# Side-chain replacements in a nanobody modelled against a cyanobacterial exporter

A loop tryptophan, surrounded by side chains from the binder's CDR3, marks this site on the target, an ABC-type bacteriocin/lantibiotic exporter from Cyanophyceae. The binder is a nanobody (VHH) of 122 residues. All structures and effects on binding described here are computed predictions, not measurements.

Target sequence: MHPAWAGAGGNWPAIDEVADARVVRQESEFSCAAACAEMLLQERGIDVTQAIIEQVTGVPIAPGMLASALNQFDPDTSGQWKGGFLDLPRATEWQVVEILNNTGLWAAVFWEVGARIGHMVIVEGLDRRGYILILDPWEGTRYRMKKEDFLQYWNLTGVYWSLG

Starting nanobody: QVQLVESGGGSVQPGESLRLSCQASGRNARLLSMAWYRQAPGKQRELVARIKLLGSTHYGDSAWGRFTISRDNTRNTVYLQMTSLNVEDTAVYYCNGMRAAEDNWMIFFEYWGRGTQVTVSS

Computed backbone of the complex, before any changes:
Amino acid sequence: MHPAWAGAGGNWPAIDEVADARVVRQESEFSCAAACAEMLLQERGIDVTQAIIEQVTGVPIAPGMLASALNQFDPDTSGQWKGGFLDLPRATEWQVVEILNNTGLWAAVFWEVGARIGHMVIVEGLDRRGYILILDPWEGTRYRMKKEDFLQYWNLTGVYWSLG
Amino acid sequence: QVQLVESGGGSVQPGESLRLSCQASGRNARLLSMAWYRQAPGKQRELVARIKLLGSTHYGDSAWGRFTISRDNTRNTVYLQMTSLNVEDTAVYYCNGMRAAEDNWMIFFEYWGRGTQVTVSS
Repeated sequence: MHPAWAGAGGNWPAIDEVADARVVRQESEFSCAAACAEMLLQERGIDVTQAIIEQVTGVPIAPGMLASALNQFDPDTSGQWKGGFLDLPRATEWQVVEILNNTGLWAAVFWEVGARIGHMVIVEGLDRRGYILILDPWEGTRYRMKKEDFLQYWNLTGVYWSLG
Repeated sequence: QVQLVESGGGSVQPGESLRLSCQASGRNARLLSMAWYRQAPGKQRELVARIKLLGSTHYGDSAWGRFTISRDNTRNTVYLQMTSLNVEDTAVYYCNGMRAAEDNWMIFFEYWGRGTQVTVSS
């Protein structure tokens, strides 16, 4: 059982949750997005801390604001970071997940009933059973989610790399 | 500013079927998630089924195998087809909806309908 995110309730099922020192732990209750941004940049070899990212974006951060900050720090001109709703017409939600998994690490925003503010996590792809691999900044943990549980809590928004 | 209006409730005998509808109206009535919850007297409100904008569904334990949720995005309407009803299904059924704020997709607005009574009795 996940601890409640500030106002979010955080009750999604996590499988085999373990602390992992390589997962960036959020520094405050509202820093999940900045910690996720730090992880996205680290995967690309860019060393920018969540504290520096928050100086640009504020707390809590909109997904679109996070994408703008990532583009400021990421020198790669072959594409850009995007944030918001995914507008892939005629795709099922799972097809969208599969497409995003092919972009590299991406960030998903979870929501549950009663929450005012979502919680951002990093999706690392799928394991061999098709479970979704999550890096969660709340306590700096790594875990898996079944497809059906992920689709229950994912709110169709996130941050991802888009080739130009 | 979004209003959810349920319809289709009523009294039926065990074994019969009902179809509930909930229409969202108002500004920004295109909801990311629509759901049915129910509350029987003396019990906590429980999820019956949820369907998201792109069609993914989740069913609560009480609905498994007997109920089907669907939505019509052109009409901003969600449906709950209930079959093989029994007395334990007697409850007020509430429509629920959620949208994200347009300028901050980490902030959410949640809406509830007033509910529609479903009564299953001989």

Numbering is sequential along each chain and follows no antibody scheme. In the starting model, CDR3 lies against that tryptophan, target W111, and pairs its backbone with target R116 and G118, while CDR2 meets target E93 and Q152. Each mutant carries one binder replacement and is compared with the current lead, the best design up to that point.

## 1. M106->W

M106->W, in CDR3 of the starting design, probably impairs binding severely. The methionine rests against target P63, V109, G118 and M120, and its backbone hydrogen-bonds to that of G118. With tryptophan, the complex cannot be modelled with confidence, so there are no new contacts to inspect. The rigid indole may be too large for a space that accommodates a flexible chain.

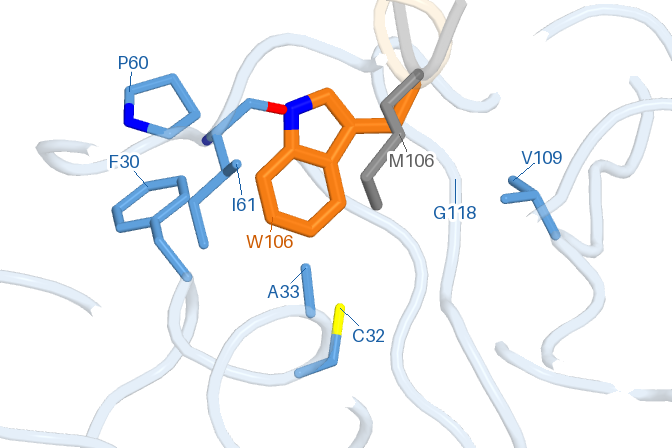
Binder M106->W near target C32, P60, V109 and G118, with the old side chain gray, the new one orange and target residues blue. These views use one predicted model apiece and draw its polar contacts as dashes; the discussion ignores those that don't recur across predictions.

## 2. M106->F

M106->F seems, in the model, to hurt binding. Phenylalanine keeps the backbone bond to target G118 and the contacts with V109 and M120, but leaves P63 and reaches C32, I117 and H119. Binder R30 also gains contact with target F85. The added contacts bring no predicted benefit, which suggests that a flat ring fits here less well than methionine.

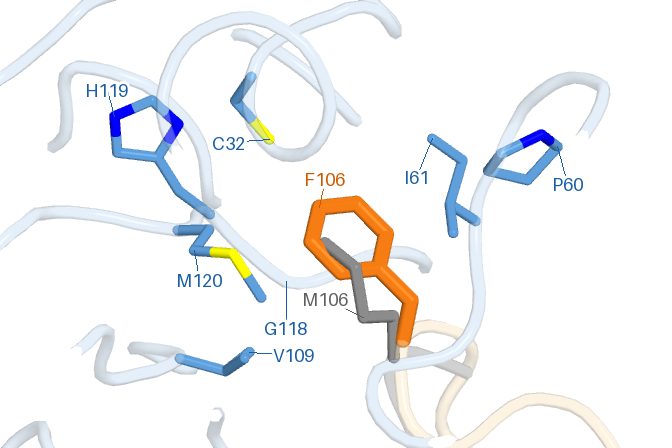
Binder M106->F beside target C32, V109, G118, H119 and M120.

## 3. M98->W

Checked in silico, M98->W looks like a downgrade. This CDR3 methionine leans on target W111, and tryptophan does the same while extending to G114. Binder R30, R50 and L53 pick up contacts with target F85, V113 and L156, respectively. However, hydrogen bonds disappear between binder H58 and target Q152, and between binder E110 and the target G114 backbone. The larger ring may shift how the nanobody sits.

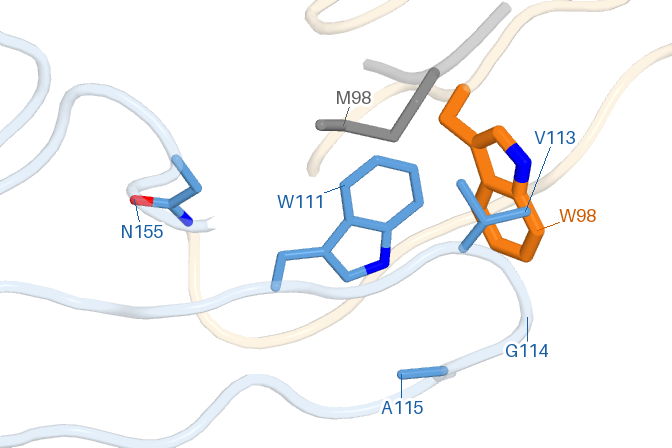
Binder M98->W with target W111, V113 and G114.

## 4. M106->R

When M106->R is introduced into the current lead, predicted binding is greatly weakened. Methionine lies in largely nonpolar surroundings formed by target P63, V109 and M120, whereas the arginine mutant yields no reliable placement. The cost of burying a long, charged side chain among those residues is a plausible cause.

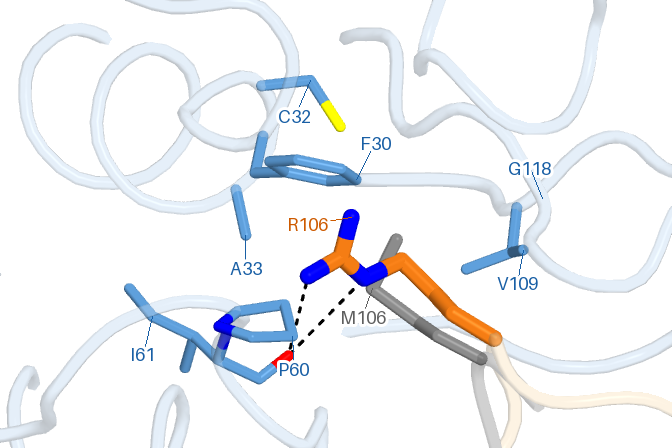
Binder M106->R near target F30, C32, I61 and V109.

## 5. F108->Y

Carrying F108->Y in CDR3, the nanobody is expected to bind more weakly than the current lead. Both rings touch target W111, I117, G118 and N155, and both residues pair with the R116 backbone. Tyrosine adds a hydrogen bond to target N155, while binder W105 loses contact with target F85. The new bond may not repay the cost of stripping water from the hydroxyl.

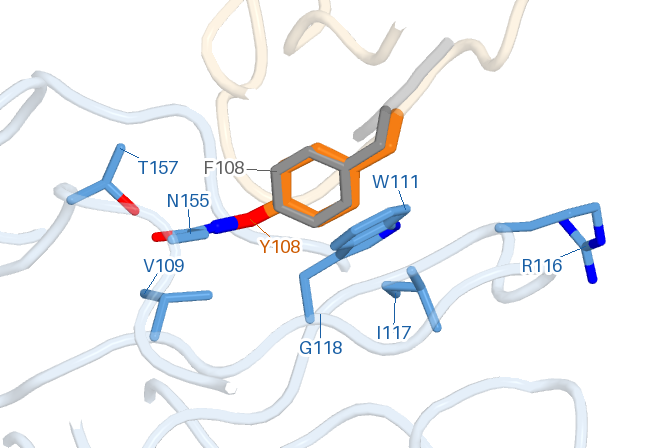
Binder F108->Y among target W111, I117, G118 and N155.

## 6. F108->L

F108->L is predicted to impair binding. Leucine preserves the backbone bond to target R116 and lies against A115, R116 and I117, but it misses W111, G118 and N155, which phenylalanine reaches. Binder W105 again parts from target F85. The shorter, branched side chain appears to leave part of this recess unfilled.

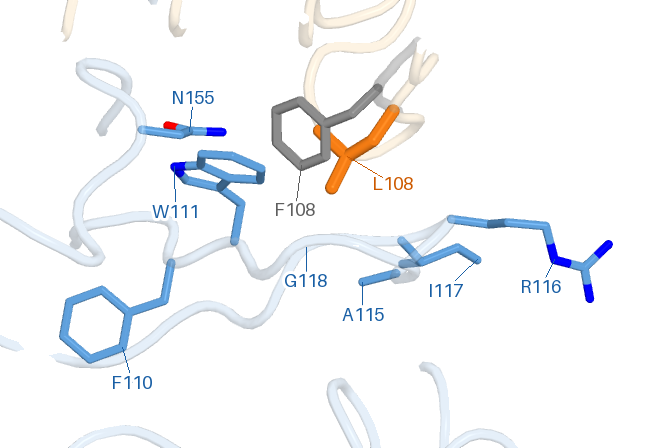
Binder F108->L with target W111, A115, R116, I117 and N155.

## 7. S56->L

S56->L, in CDR2, seems not to matter for computed binding. Serine hydrogen-bonds to target E93; leucine cannot, but it stays against E93 and reaches L151. Binder K52 exchanges its salt bridge to target E93 for a hydrogen bond to target N155, and binder F108 loses contact with N155. Gains and losses may roughly cancel, and the starting design remains the current lead.

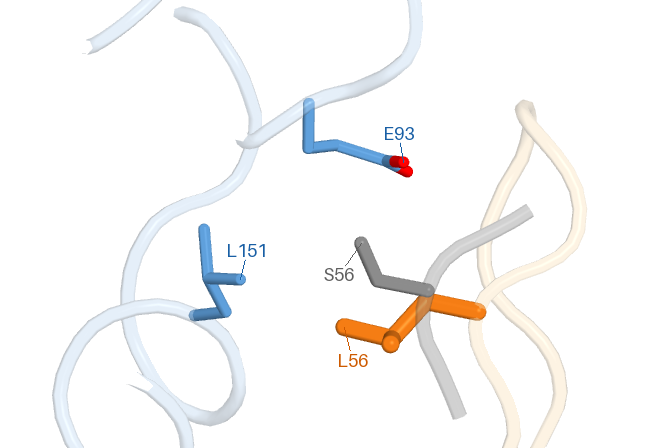
Binder S56->L beside target E93 and L151.

## 8. K52->Q

Evaluated computationally, K52->Q looks like an upgrade, and this mutant becomes the current lead. The CDR2 lysine forms a salt bridge with target E93, touches L156 and hydrogen-bonds to the backbone of L151 and W154. Glutamine still lies against E93 but bonds to the backbone of L151 and Q152.

The neighbouring residues also change: the backbones of binder L53 and L54 now hydrogen-bond to target E93, and L54 touches target T92. A reasonable inference is that removing the lysine frees the carboxylate to engage the CDR2 backbone, while the neutral amide maintains a polar anchor.

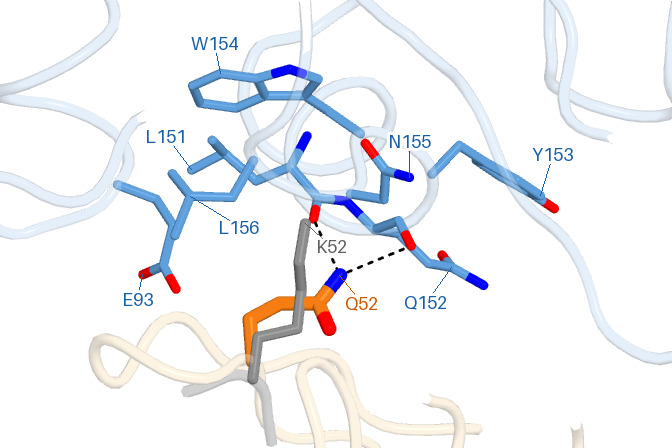
Binder K52->Q with target E93, L151, Q152, W154 and L156.

## 9. L54->F

When L54->F is added to the current lead, modelled binding falls sharply. The CDR2 leucine sits against target T92, E93 and L156. Phenylalanine gives up T92 and L156 for F85 and D87. Its own backbone bond to target E93 survives, but those from binder L53 and G55 are lost, suggesting that the ring displaces the loop from its position around the glutamate.

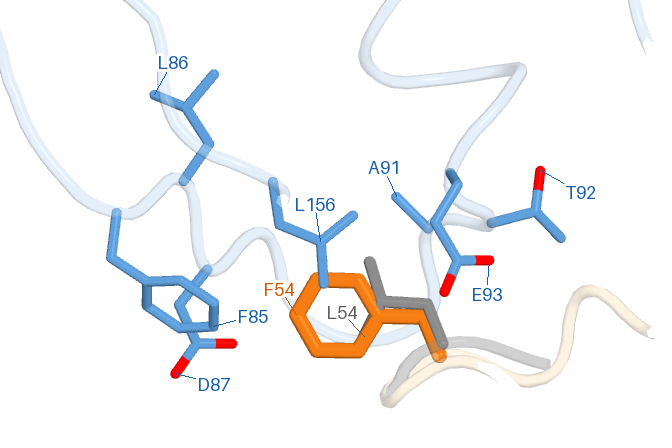
Binder L54->F among target F85, D87, T92, E93 and L156.

## 10. L54->V

With L54->V, the nanobody is predicted to be a far weaker binder than the current lead. No dependable arrangement of the complex emerges, so contacts cannot explain the result directly. Valine is shorter than leucine and branches next to the backbone, and it may fail to span the gap between target T92 and L156.

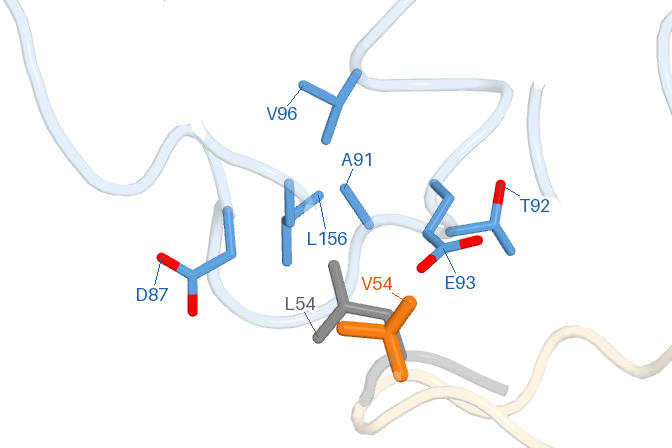
Binder L54->V near target T92, E93, V96 and L156.

## 11. W105->E

W105->E, in CDR3, probably improves binding according to the model, and it joins K52->Q in the current lead. Tryptophan touches target P63, F85 and T157, whereas glutamate touches P63, G84 and T157. Binder N104 gains a hydrogen bond to the target P60 backbone, and binder R50 loses contact with target W111.

The glutamate forms no salt bridge, so the contacts offer no clear role for its charge. A smaller, flexible side chain may simply let this stretch of CDR3 settle more favorably.

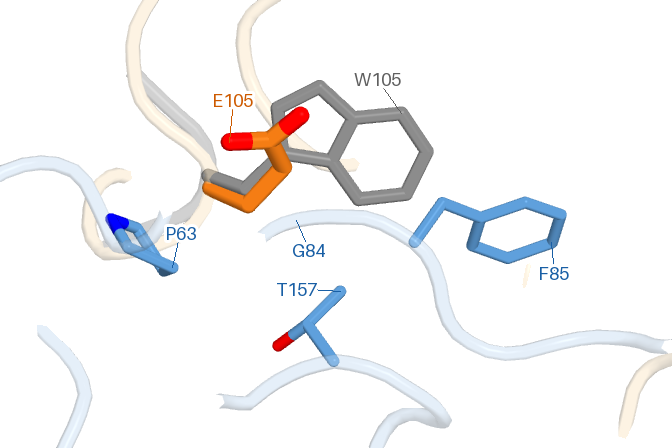
Binder W105->E beside target P63, G84, F85 and T157.

## 12. Q52->I

Q52->I seems to hurt predicted binding badly. Isoleucine remains against target E93 but cannot reproduce glutamine's hydrogen bonds to the backbone of L151 and Q152. Binder S56 also loses contact with target L151. A nonpolar side chain presumably leaves those target backbone groups without a partner.

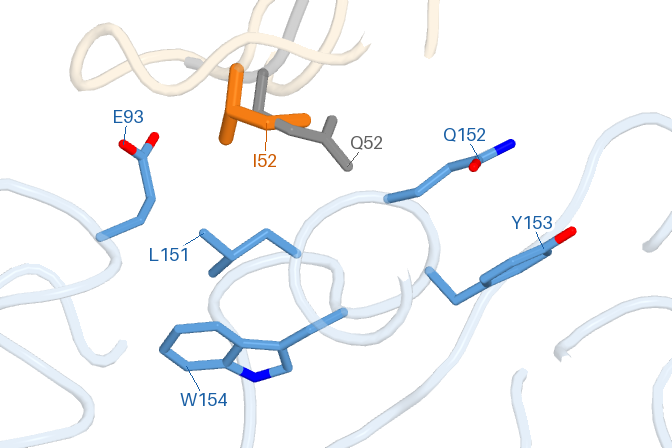
Binder Q52->I with target E93, L151 and Q152.

## 13. I107->P

Checked in silico, I107->P looks like a major downgrade. The isoleucine only grazes target R116, yet the proline mutant cannot be placed confidently on the target. Its neighbours, binder M106 and F108, pair with the backbone of target G118 and R116. Proline restricts backbone geometry and lacks an amide hydrogen, so it may distort that paired segment.

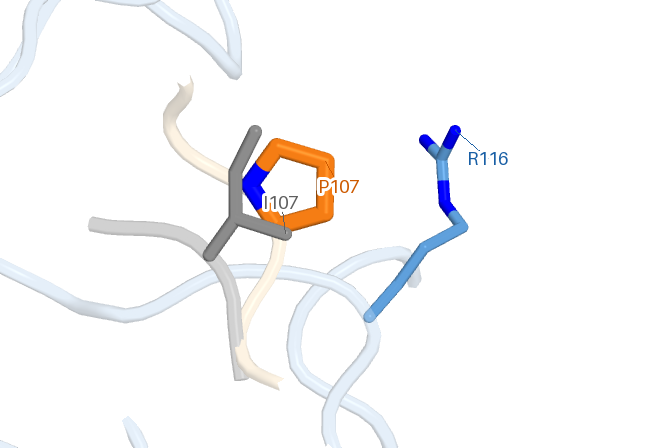
Binder I107->P next to target R116.

## 14. F108->L

When F108->L is introduced into the current lead, which now carries K52->Q/W105->E, computed binding is weakened. Phenylalanine here touches target V109, W111, I117, G118 and N155. Leucine retains W111, I117 and the R116 backbone bond, but trades V109, G118 and N155 for A115 and R116.

Binder M98 gains contact with target V113, and the binder E105 backbone bonds to target N155. Against this, binder R30 loses its salt bridge to target D87, and binder L32 and M106 leave target F85 and P63. Leucine misses N155 in both backgrounds, consistent with insufficient reach.

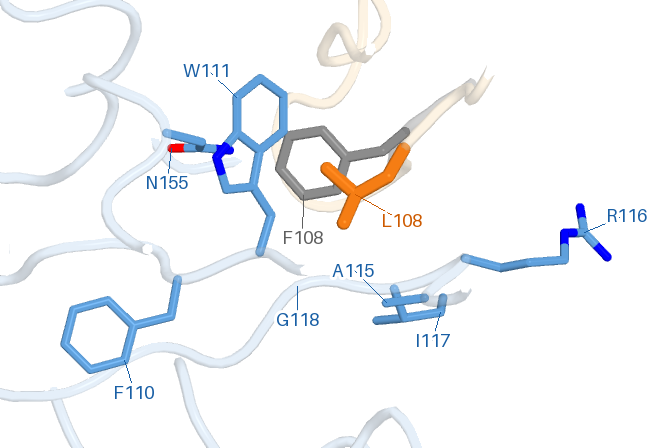
Binder F108->L among target W111, A115, I117, G118 and N155.

## 15. N28->D

Carrying N28->D, the nanobody is expected to bind about as well as the current lead. Neither residue at this CDR1 position makes a persistent contact with the target, so the added negative charge presumably has little to act on. The replacement is not carried forward.

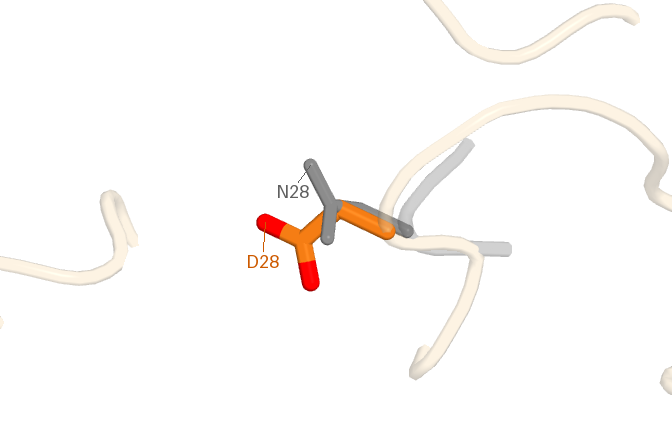
Binder N28->D, with no target residue close enough to be drawn.

## 16. L54->I

L54->I is predicted to impair binding severely. In the current lead, leucine touches target D87, A91, T92, E93 and L156. Isoleucine loses D87 and A91, and the backbone hydrogen bonds to target E93 vanish from binder positions 53 through 56. Because the two side chains are isomers, shape is the likely cause: branching next to the backbone, as in valine, may disturb the CDR2 turn.

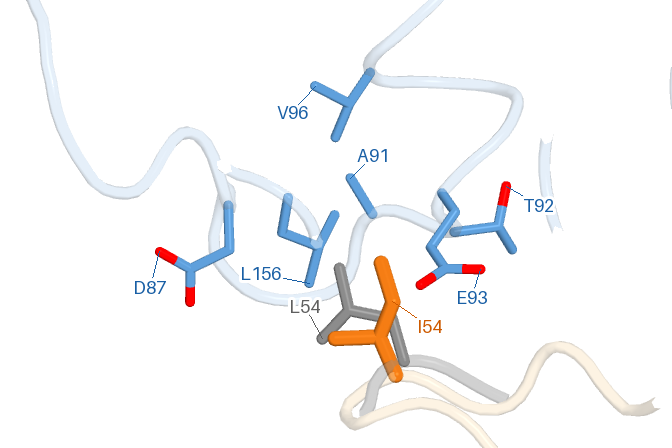
Binder L54->I with target D87, A91, T92, E93 and L156.

## 17. F108->M

F108->M seems to make little difference to modelled binding, and it is not retained. Methionine gives up target V109, I117 and G118 but keeps W111, N155 and the R116 backbone bond. The binder E105 backbone also gains a bond to target N155. An aromatic ring thus appears dispensable if a nonpolar side chain can reach both W111 and N155.

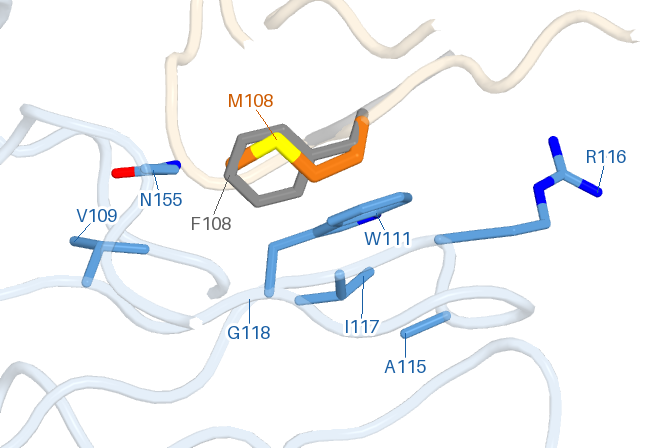
Binder F108->M beside target V109, W111, R116 and N155.

## 18. Q52->A

Assessed computationally, Q52->A looks like a large step down. Alanine still touches target E93, but the hydrogen bonds to the L151 and Q152 backbone are gone, with no other change in contacts. Since both a small and a bulky nonpolar residue fare poorly here, the missing amide is a likelier explanation than size.

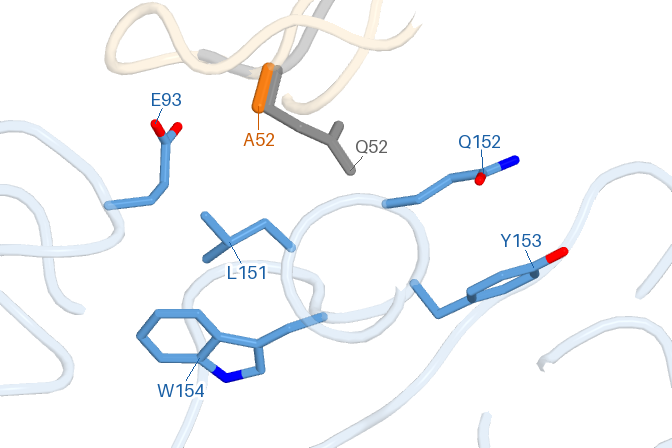
Binder Q52->A near target E93, L151 and Q152.

## The best design and what the target favors

The best design carries K52->Q/W105->E. It is predicted to bind far better than the starting nanobody, and its interface is modelled with confidence.

Final nanobody: QVQLVESGGGSVQPGESLRLSCQASGRNARLLSMAWYRQAPGKQRELVARIQLLGSTHYGDSAWGRFTISRDNTRNTVYLQMTSLNVEDTAVYYCNGMRAAEDNEMIFFEYWGRGTQVTVSS

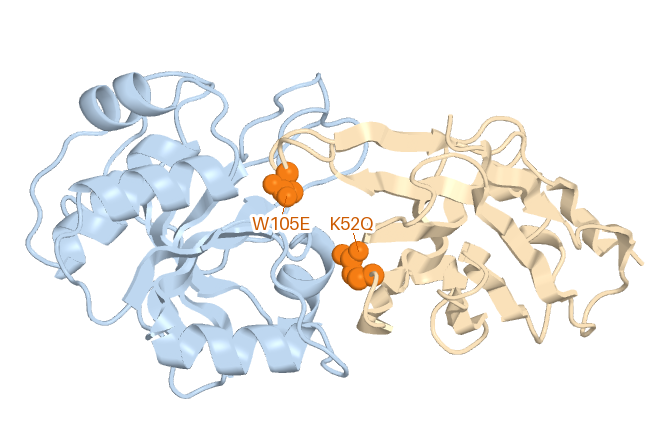
The whole final complex, with the target pale blue, the binder pale orange and the side chains of K52->Q/W105->E as orange spheres.

In CDR2, the predictions favor a turn whose backbone, from binder L53 to S56, hydrogen-bonds to target E93. Position 52 does best with glutamine, a neutral polar side chain that reaches the backbone of target L151 and Q152. Position 54 calls for leucine, apparently for its shape as much as its hydrophobicity.

In CDR3, they favor backbone pairing with target R116 and G118, supported by a flexible methionine at binder position 106 and by phenylalanine or methionine at 108, against target W111 and N155. Glutamate is preferred to tryptophan at 105. Binder M98 and E110 also flank target W111, while binder R30, L32 and H58 meet target D87, F85 and Q152; of these binder residues, only M98 is tested by replacement.

The predictions argue against nonpolar residues at binder position 52, beta-branched or aromatic residues at 54, tryptophan at 98, rings or arginine at 106, proline at 107, and leucine or tyrosine at 108. Overall, they favor side chains that fit while preserving the backbone hydrogen bonds of both loops over larger ones that merely touch more of the target.